# Editing a nanobody against glycine betaine monooxygenase reductase

The target is the glycine betaine monooxygenase reductase subunit (bmoB) of Chromohalobacter israelensis.

Target sequence: MTQNFFNPVTTQTWTNGRHNVRCVKVIQETWDVRTFCFMADQPVLFFFKPGQFVTLELEIDGEAVMRSYTISSSPSVPYSFSITVKRLPDGRVSNWLHENLQVGSELVVHGPVGDFNVIDYPADKVLMLSGGVGVTPLMSMTRWFFDTNANVDLQFVHSARTPRDIIFHRELEHIFSRIPDFRLHIVCERGDESGEPWAGFRGYLAQAMLELMVPDYLEREIFCCGPTPYMKAVKQVLKSNGFDMSHYHEESFGATPADVRADVEELAEQAEAEMEAVDTADMLQVEFSNSGKSIRIMPEETVHAAAAKLGLHIPKACGMGICGTCKVKKLAGEVTMEHNGGITEEDEADGYILSCCSTPKSHVAIEF

Starting nanobody, numbered sequentially along its chain: EVQLVESGGRLVRTGGSLRLSCAASGFTFDYYSMGWFRQAPGKEREVVADISSEGGYTWHADFVKGRFTISRDNAKNTVYLQMNSLKPEDTAVYYCAREDDEYFGEYDHWGQGTQVTVSS

Here is the predicted structure of the unmutated complex.
């Protein structure tokens, strides 16, 4: 990416929607965590509320897959945005990203969206609680507070399995060493197995430990993200001590809205079926997720005929004009791949399916 | 491929005890939080208990607190639910589920379930 000079007065801000982006940097954060940085081909300012997420639109092994990741960068540097991905040993998407997403890679993202953010819940005293990769939305918030010289008293408690698993460790130490009202506490469940000693807190975050680290925690606006048992343990401590839970905020669905997750599962099934069904003479499946059923039709039959048999209603979207959220059409599979689109065969790739114009070439999912 | 297989469900009397097991295979078990859920006929599935990947954080629903205990043995790739002081209202199919380590709050794989029936 060379260089058209951003003009902050005239360069347009992205809005929630579908965006084409290019990976411009890959950073190895820990042995199993990478940060991927993206820019648009045309200058765009990537403003968002710190804590929000995007949803990646991917093709993995011929299947359409959508996966949501928090934006780990801060909107204070809006010339790019970043996501941070932990490689799961058996994760399909996380491994694919680590193996295939490199500088120069192009992809489609949807967003920004999300209600877990610091802009909507301003406070003078903040406590951030994170476990593992749950640090990512809180890192965006922390970078924002630091970069904007926010007048906030910030306490950050991060729980990691071992010292080598502490995501953003050096940067967190740097930020928190520079601001008198910012304090960082790191809890490791175990010491580093590489033999380097860990001098910080060990074990699991418990009430006594939290009281030692942040004695005034009951007076703070609290943002929490981590595994469900971690977040429930935090909530139990807060409720047992009379905390007003209207000041407690958590991200509990992996930063992916339920309707977006349903669409991702649907698209993944469609893409997988497409790869397997594209032989010949196969009956092809047209899926209707709201009724929980699918119909198999001959390749010569139209999607309209499939819909008529079940009273189809055209799916959905993530509700933002993203990803073929043309509620009228939105398809994976080969009629083509895609979402808002036309009605011609060329438009099959755009995701529109009209009963009179479209026949399946693969398994197709339509929502209803 | 990810598999979760529950076992140990059976008919027991009110006040009795039962231990459910969930054998996991096809994934790196100690990277994932696990949960036990139940579904009685005509009711929505509900979470009973969950446990973090290393076992250090556990949670139990109020309706079973003090009676049920979740645990795990990472060397055996197994999660357990010890159920004591059973009541007729505990009658349900019990499911083991795996939490996505990246999408917290989402359970991406489920077992087939094991039936627990508590008789008067």

Every structure and binding outcome here is computed rather than measured.

1. S52L with E54F is predicted to make binding far weaker than in the starting design. In the binder's CDR2 loop, Leu52 keeps serine's contact with target Pro229 and adds Tyr204 and Pro227. Phe54 lies against target Arg161 and Arg190 but cannot form glutamate's salt bridges to them. Losing that charge pairing may outweigh the added packing, though either edit could be responsible. Neither is kept.

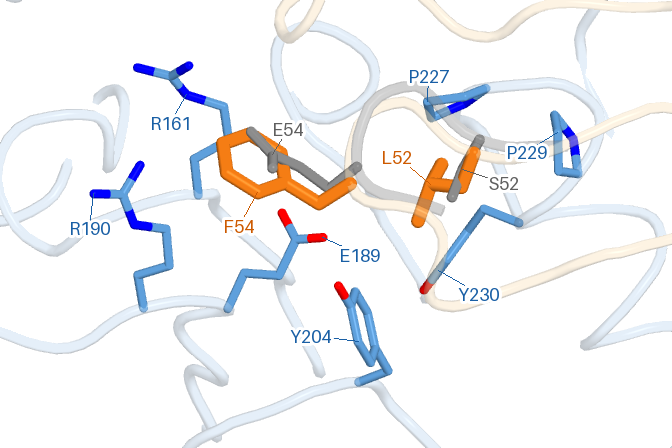
S52L and E54F near target Arg161, Arg190, Tyr204 and Pro229, with old side chains gray, new ones orange and target residues blue. Only one of the repeated predictions is pictured each time, with dashes for its possible hydrogen bonds; the text counts only contacts that most of the models share.

2. F27R with D101S has a favorable predicted effect on binding. In CDR1, Phe27 only grazes target Asp90, and Arg27 has no steady contact. In CDR3, Ser101 gives up aspartate's salt bridge to target Lys86 but stays against Leu88. Binder Thr28 gains a hydrogen bond to target Asp90, and binder Tyr32 meets target Leu88. A small neutral side chain may suit that greasy leucine better than a charge does. This becomes the best design so far.

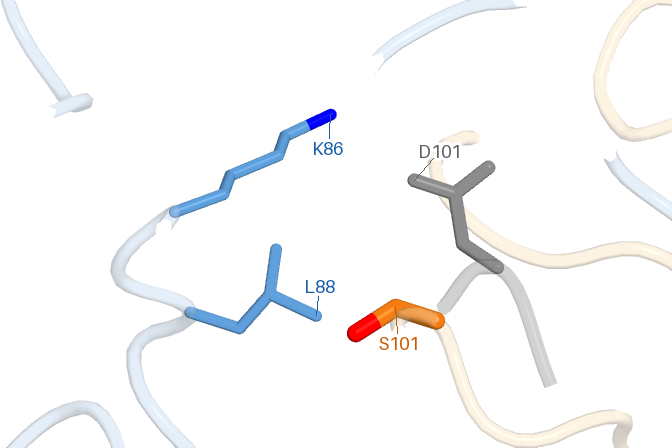
D101S beside target Lys86 and Leu88.

3. With R27F, G35S and S53D, the modelled complex is likely no tighter or looser than with the best design so far. Asp53 turns serine's faint contact with target Arg161 into a salt bridge, but sits near the like charge of Glu189, so attraction and repulsion may cancel. Phe27 again grazes target Asp90, position 35 makes no contact, and the recent gains at binder Thr28 and Tyr32 vanish. The edits are dropped.

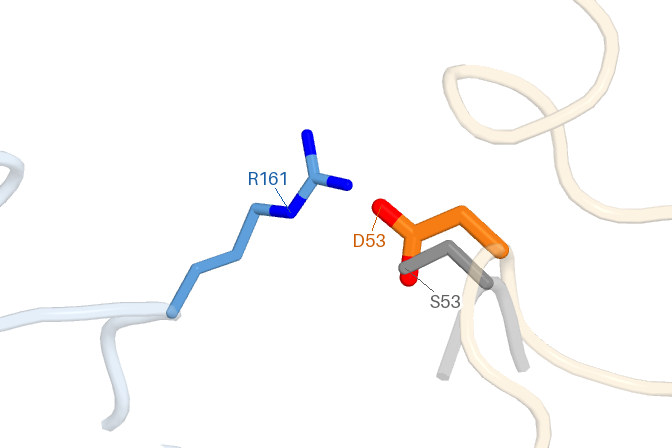
S53D beside target Arg161.

4. For R98E, the prediction is weakened binding. Arg98 in CDR3 forms a salt bridge with target Asp90, whereas glutamate, negative like that aspartate, finds no partner. The hydrogen bond from binder Thr28 to target Asp90 also goes, as does the bridge from binder Asp100 to target Arg67. This single edit suggests that position 98 needs its positive charge, and arginine stays.

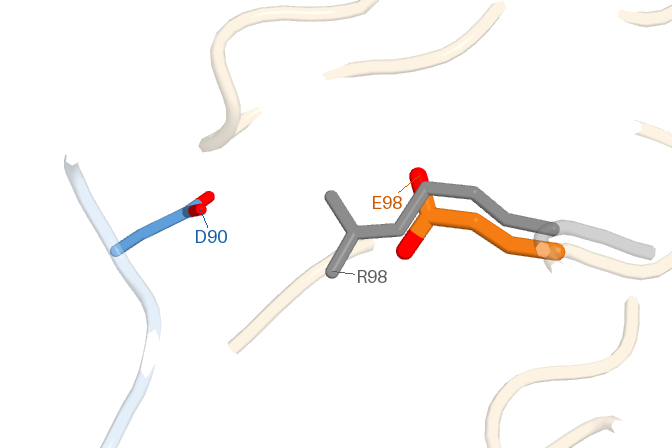
R98E beside target Asp90.

5. Set against the best design so far, the candidate with R27F, S33A and S101T has far inferior predicted binding. Phe27 rests on target Asp90, and Ala33 keeps serine's contact with target Pro229, but Thr101 almost loses target Leu88. Binder Glu102 loses a salt bridge to target Arg67, and binder Tyr103 a hydrogen bond to target Ser68. Branched threonine may shift CDR3, although the missing hydroxyl at position 33 could also matter. Nothing is carried forward.

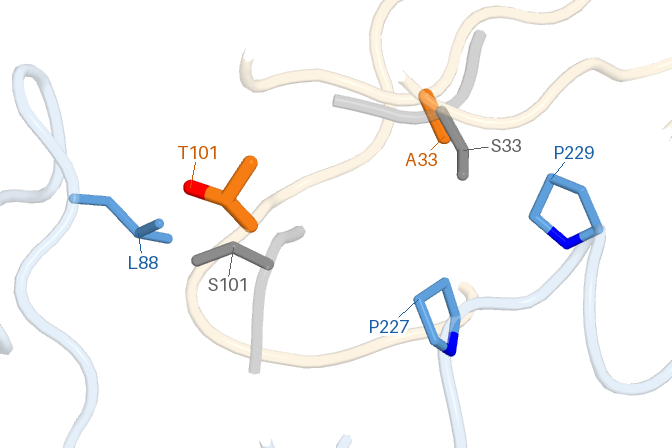
S33A and S101T with target Leu88, Pro227 and Pro229.

6. On this prediction, Y103H would make binding slightly stronger. Both rings sit against target Arg67, Ser68 and Phe253 and hydrogen-bond to the Ser68 backbone, while only tyrosine makes a second bond to that serine. The contacts do not explain the gain, though the smaller ring may fit more easily. His103 joins the best design so far.

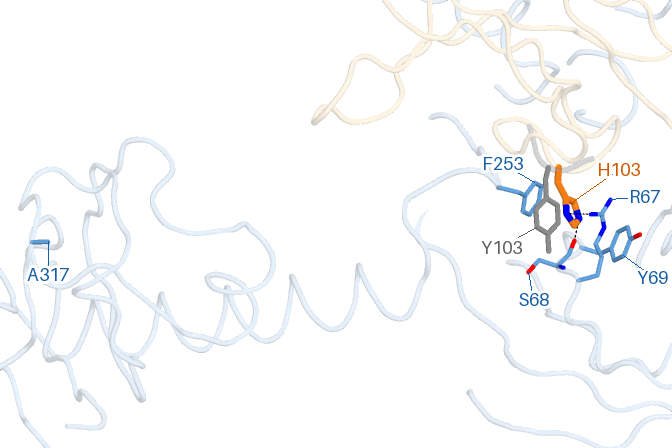
Y103H among target Arg67, Ser68, Tyr69 and Phe253.

7. The computed effect of H103Y with F104W is unfavorable for binding. Trp104 keeps phenylalanine's contacts with target Gly134 and Cys225 through Pro227, and adds Val133, Ser252 and Phe253. Tyr103, however, lacks histidine's hold on target Ser68, and binder Asp100 and Glu102 lose their bonds to target Arg67 and Tyr69, respectively. Two enlarged rings side by side may displace the loop's polar contacts. Both edits are discarded.

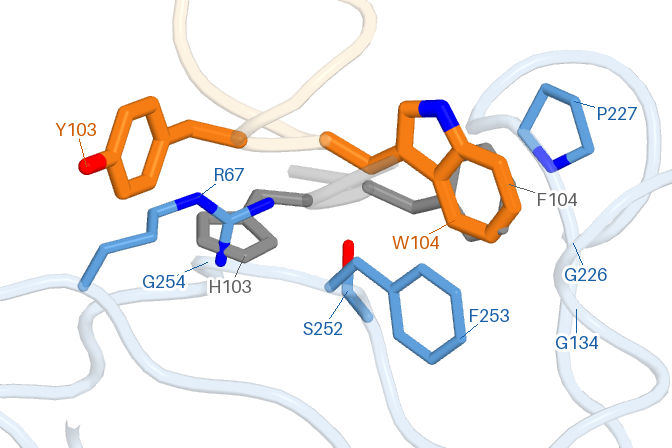
H103Y and F104W near target Arg67, Gly134, Pro227 and Phe253.

8. With S52N, the predicted complex is likely about as tight as before. Asn52 still meets target Pro229 and adds a hydrogen bond to Glu189, but binder Glu54 loses its salt bridge to target Arg161. One polar interaction seems to be traded for another, and Ser52 stays.

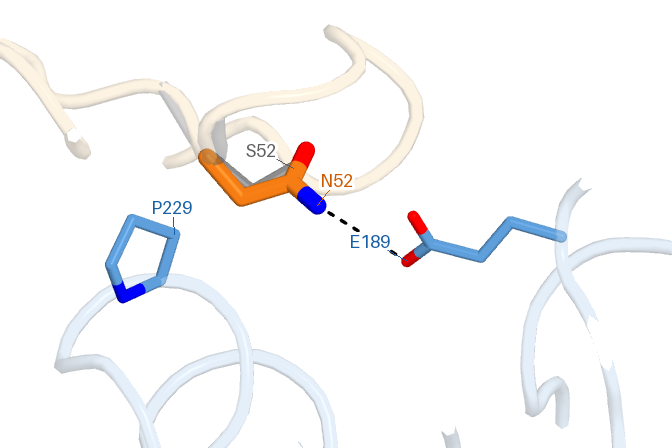
S52N near target Glu189 and Pro229, with the old binder laid onto the new pose.

9. For S53Y with E54D, the prediction is improved binding. Where Ser53 has no steady contact, Tyr53 lies against target Arg161 and Arg190 and hydrogen-bonds to Glu189. The shorter Asp54 gives up the bridge to target Arg161, keeps the one to Arg190 and gains a hydrogen bond to Tyr204. Aromatic rings stack well on arginine's flat end group, so a ring beside an acid plausibly suits this charged patch. The pair shares the credit and is carried forward.

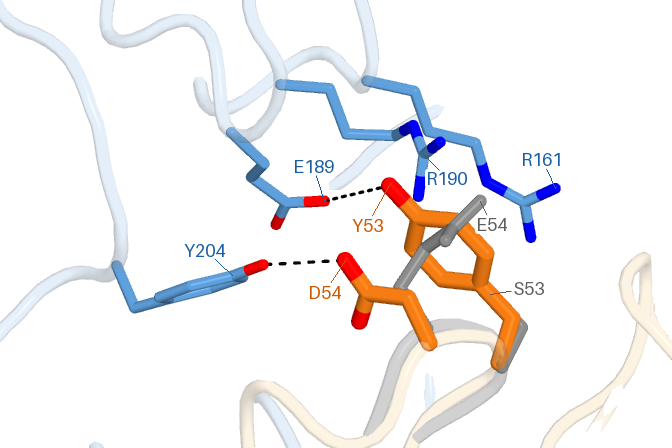
S53Y and E54D with target Arg161, Glu189, Arg190 and Tyr204, the old binder overlaid on the new pose.

10. The candidate with D50E and Y53W is indistinguishable in predicted binding from the best design so far. Glu50 preserves the salt bridge to target Lys232, though not the contact with Pro229. Trp53 matches tyrosine's packing on target Arg161 and Arg190 and its hydrogen bond to Glu189. The larger side chains appear to do the same jobs, and neither is kept.

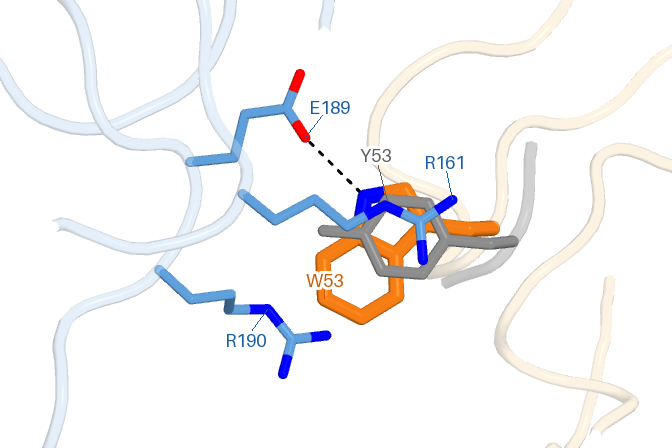
Y53W beside target Arg161, Glu189 and Arg190.

11. G35S with G55S is expected to make no real difference to binding. Neither position, one in CDR1 and one in CDR2, holds a target contact as glycine or serine. Binder Asp50 slips off target Pro229 and binder Ser101 off target Leu88, at no evident cost. The best design so far stands.

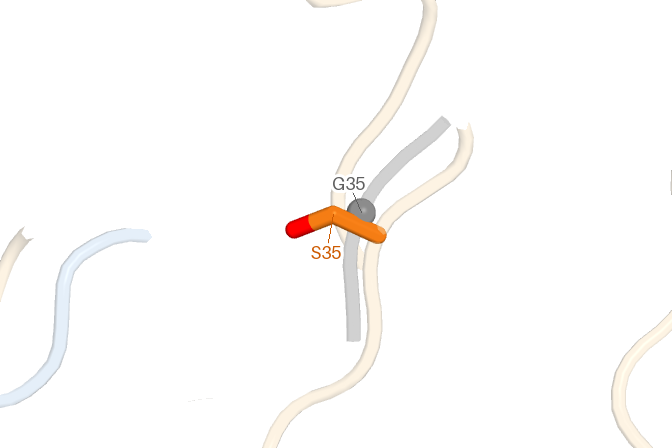
G35S, with no target residue close enough to be drawn.

12. Together, G35S, Y53W and D54E have an unfavorable predicted effect. Ser35 remains out of contact, and Trp53 exchanges target Arg190 for Pro227. Glu54 bridges to both target Arg161 and Arg190, but lies near negative Glu189 and loses aspartate's hydrogen bond and packing with Tyr204. The first two edits have each appeared in neutral candidates, so suspicion falls on the longer acid or its pairing with tryptophan. All three are dropped.

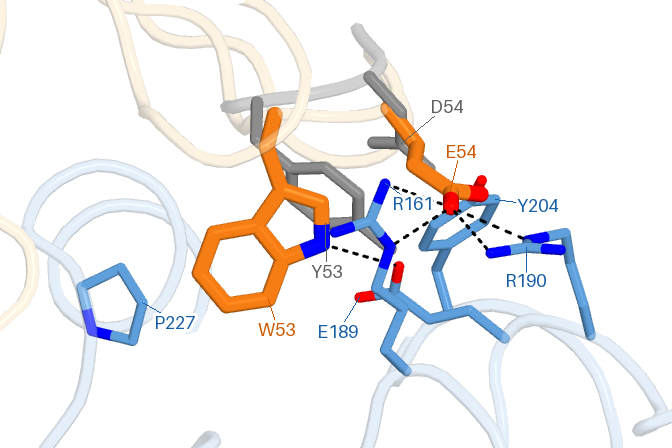
Y53W and D54E among target Arg161, Glu189, Arg190, Tyr204 and Pro227.

13. With G55S alone, the modelled complex is likely no different in tightness. Like glycine, Ser55 has no lasting contact with the target, and the contact shifts elsewhere bring no net benefit. The position seems to tolerate serine, but the edit is not adopted here.

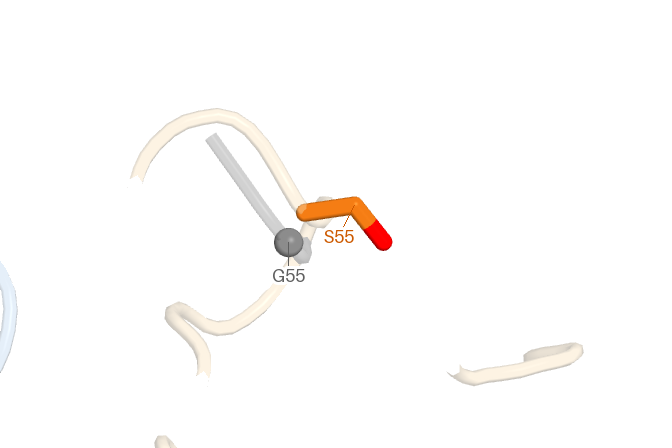
G55S, with no target residue near enough to show.

14. For G35S, G55S and S101A, the prediction is slightly improved binding. The two new serines stay clear of the target. Ala101 meets target Leu88 as serine does, while binder Tyr31 gains contacts with target Lys86 and Leu88. Only S101A separates this from candidate 11, which points to alanine, perhaps because its methyl group suits leucine better than a hydroxyl does. All three edits are carried forward.

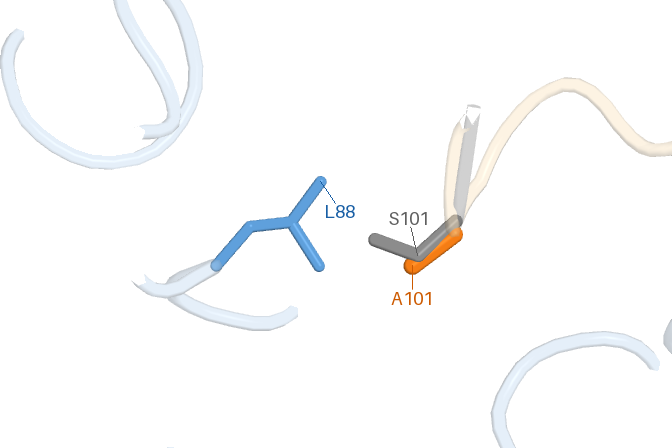
S101A beside target Leu88.

15. Compared with the best design so far, the H103S candidate has inferior computed binding. Serine hydrogen-bonds to target Arg67 and the Gly254 backbone, but loses histidine's packing on Arg67, Ser68 and Phe253 and its bond to the Ser68 backbone. Binder Glu102 also loses its hydrogen bond to target Tyr69. The site appears to reward a ring, and His103 stays.

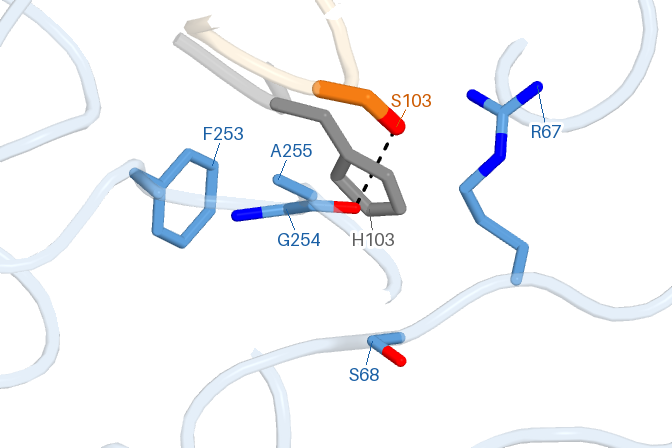
H103S among target Arg67, Ser68, Phe253, Gly254 and Ala255.

16. On this prediction, Y31W, E99N and D100S would make binding weaker. Trp31 trades packing on target Leu88 for Arg161. The shorter Asn99 keeps only one of glutamate's hydrogen bonds to target Thr228 and no longer nestles against it or Pro227. Ser100 loses the salt bridge to target Arg67. Removing the two CDR3 acids is a plausible cause, but no edit is isolated, and none is kept.

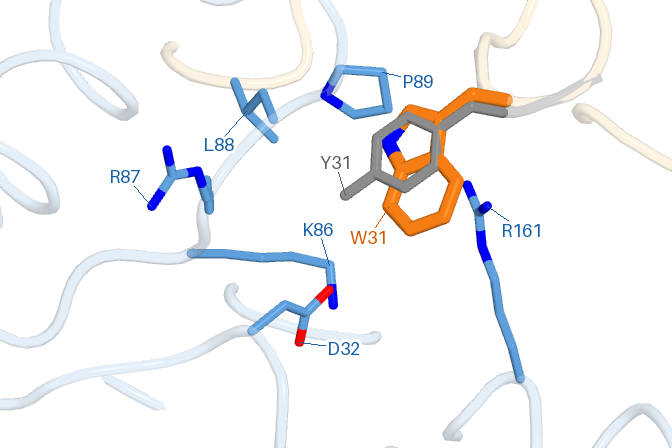
Y31W near target Lys86, Leu88, Pro89 and Arg161.

17. With T58V, A101S and E106D, the modelled complex is likely as tight as with the best design so far. Position 58 stays out of contact, Ser101 still meets target Leu88, and either acid at 106 only brushes the target around Phe253. Any advantage of alanine at 101 therefore seems small or dependent on its surroundings. These edits are not adopted.

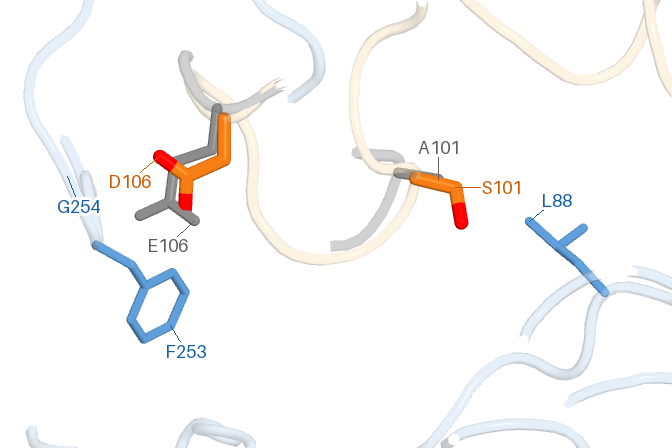
A101S and E106D near target Leu88, Phe253 and Gly254, with the old binder superposed on the new pose.

Candidate 14 is the best overall, carrying F27R, G35S, S53Y, E54D, G55S, D101A and Y103H. Its interface is modelled with confidence, and it is predicted to bind far better than the starting design.

Final sequence: EVQLVESGGRLVRTGGSLRLSCAASGRTFDYYSMSWFRQAPGKEREVVADISYDSGYTWHADFVKGRFTISRDNAKNTVYLQMNSLKPEDTAVYYCAREDAEHFGEYDHWGQGTQVTVSS

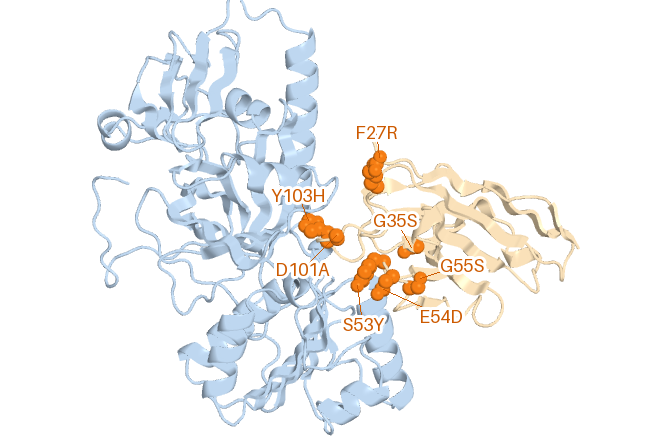
The final complex, with the target pale blue, the binder pale orange and side chains that differ from the start as orange spheres.

The predictions favor a binder that answers this target's charges and fits closely between them. In CDR2, they favor an aromatic ring with a hydrogen-bond donor at 53, against target Arg161, Glu189 and Arg190, paired with a short acid at 54 that reaches target Tyr204. Either acid at 50 can pair with target Lys232. Binder Tyr57 and Trp59, never varied, cover the target helix around Pro229 and Lys232, while binder Thr28 and Tyr31 hold the target stretch from Lys86 to Asp90.

In CDR3, the predictions favor arginine at 98 for target Asp90, and acids at 99, 100 and 102 for target Thr228, Arg67 and Tyr69. They prefer alanine or serine at 101 against target Leu88, histidine at 103 by a slight margin over tyrosine, and phenylalanine at 104 against target Cys225 through Pro227.

Reversing the charge at 98 and removing the ring at 103 are each disfavored. So, with less certainty about the cause, are combinations that put bulky hydrophobes at 52 and 54, introduce threonine at 101, strip the acids at 99 and 100, or enlarge both residues at 53 and 54 or at 103 and 104. Here, added bulk tends to lower predicted binding when it displaces existing polar bonds.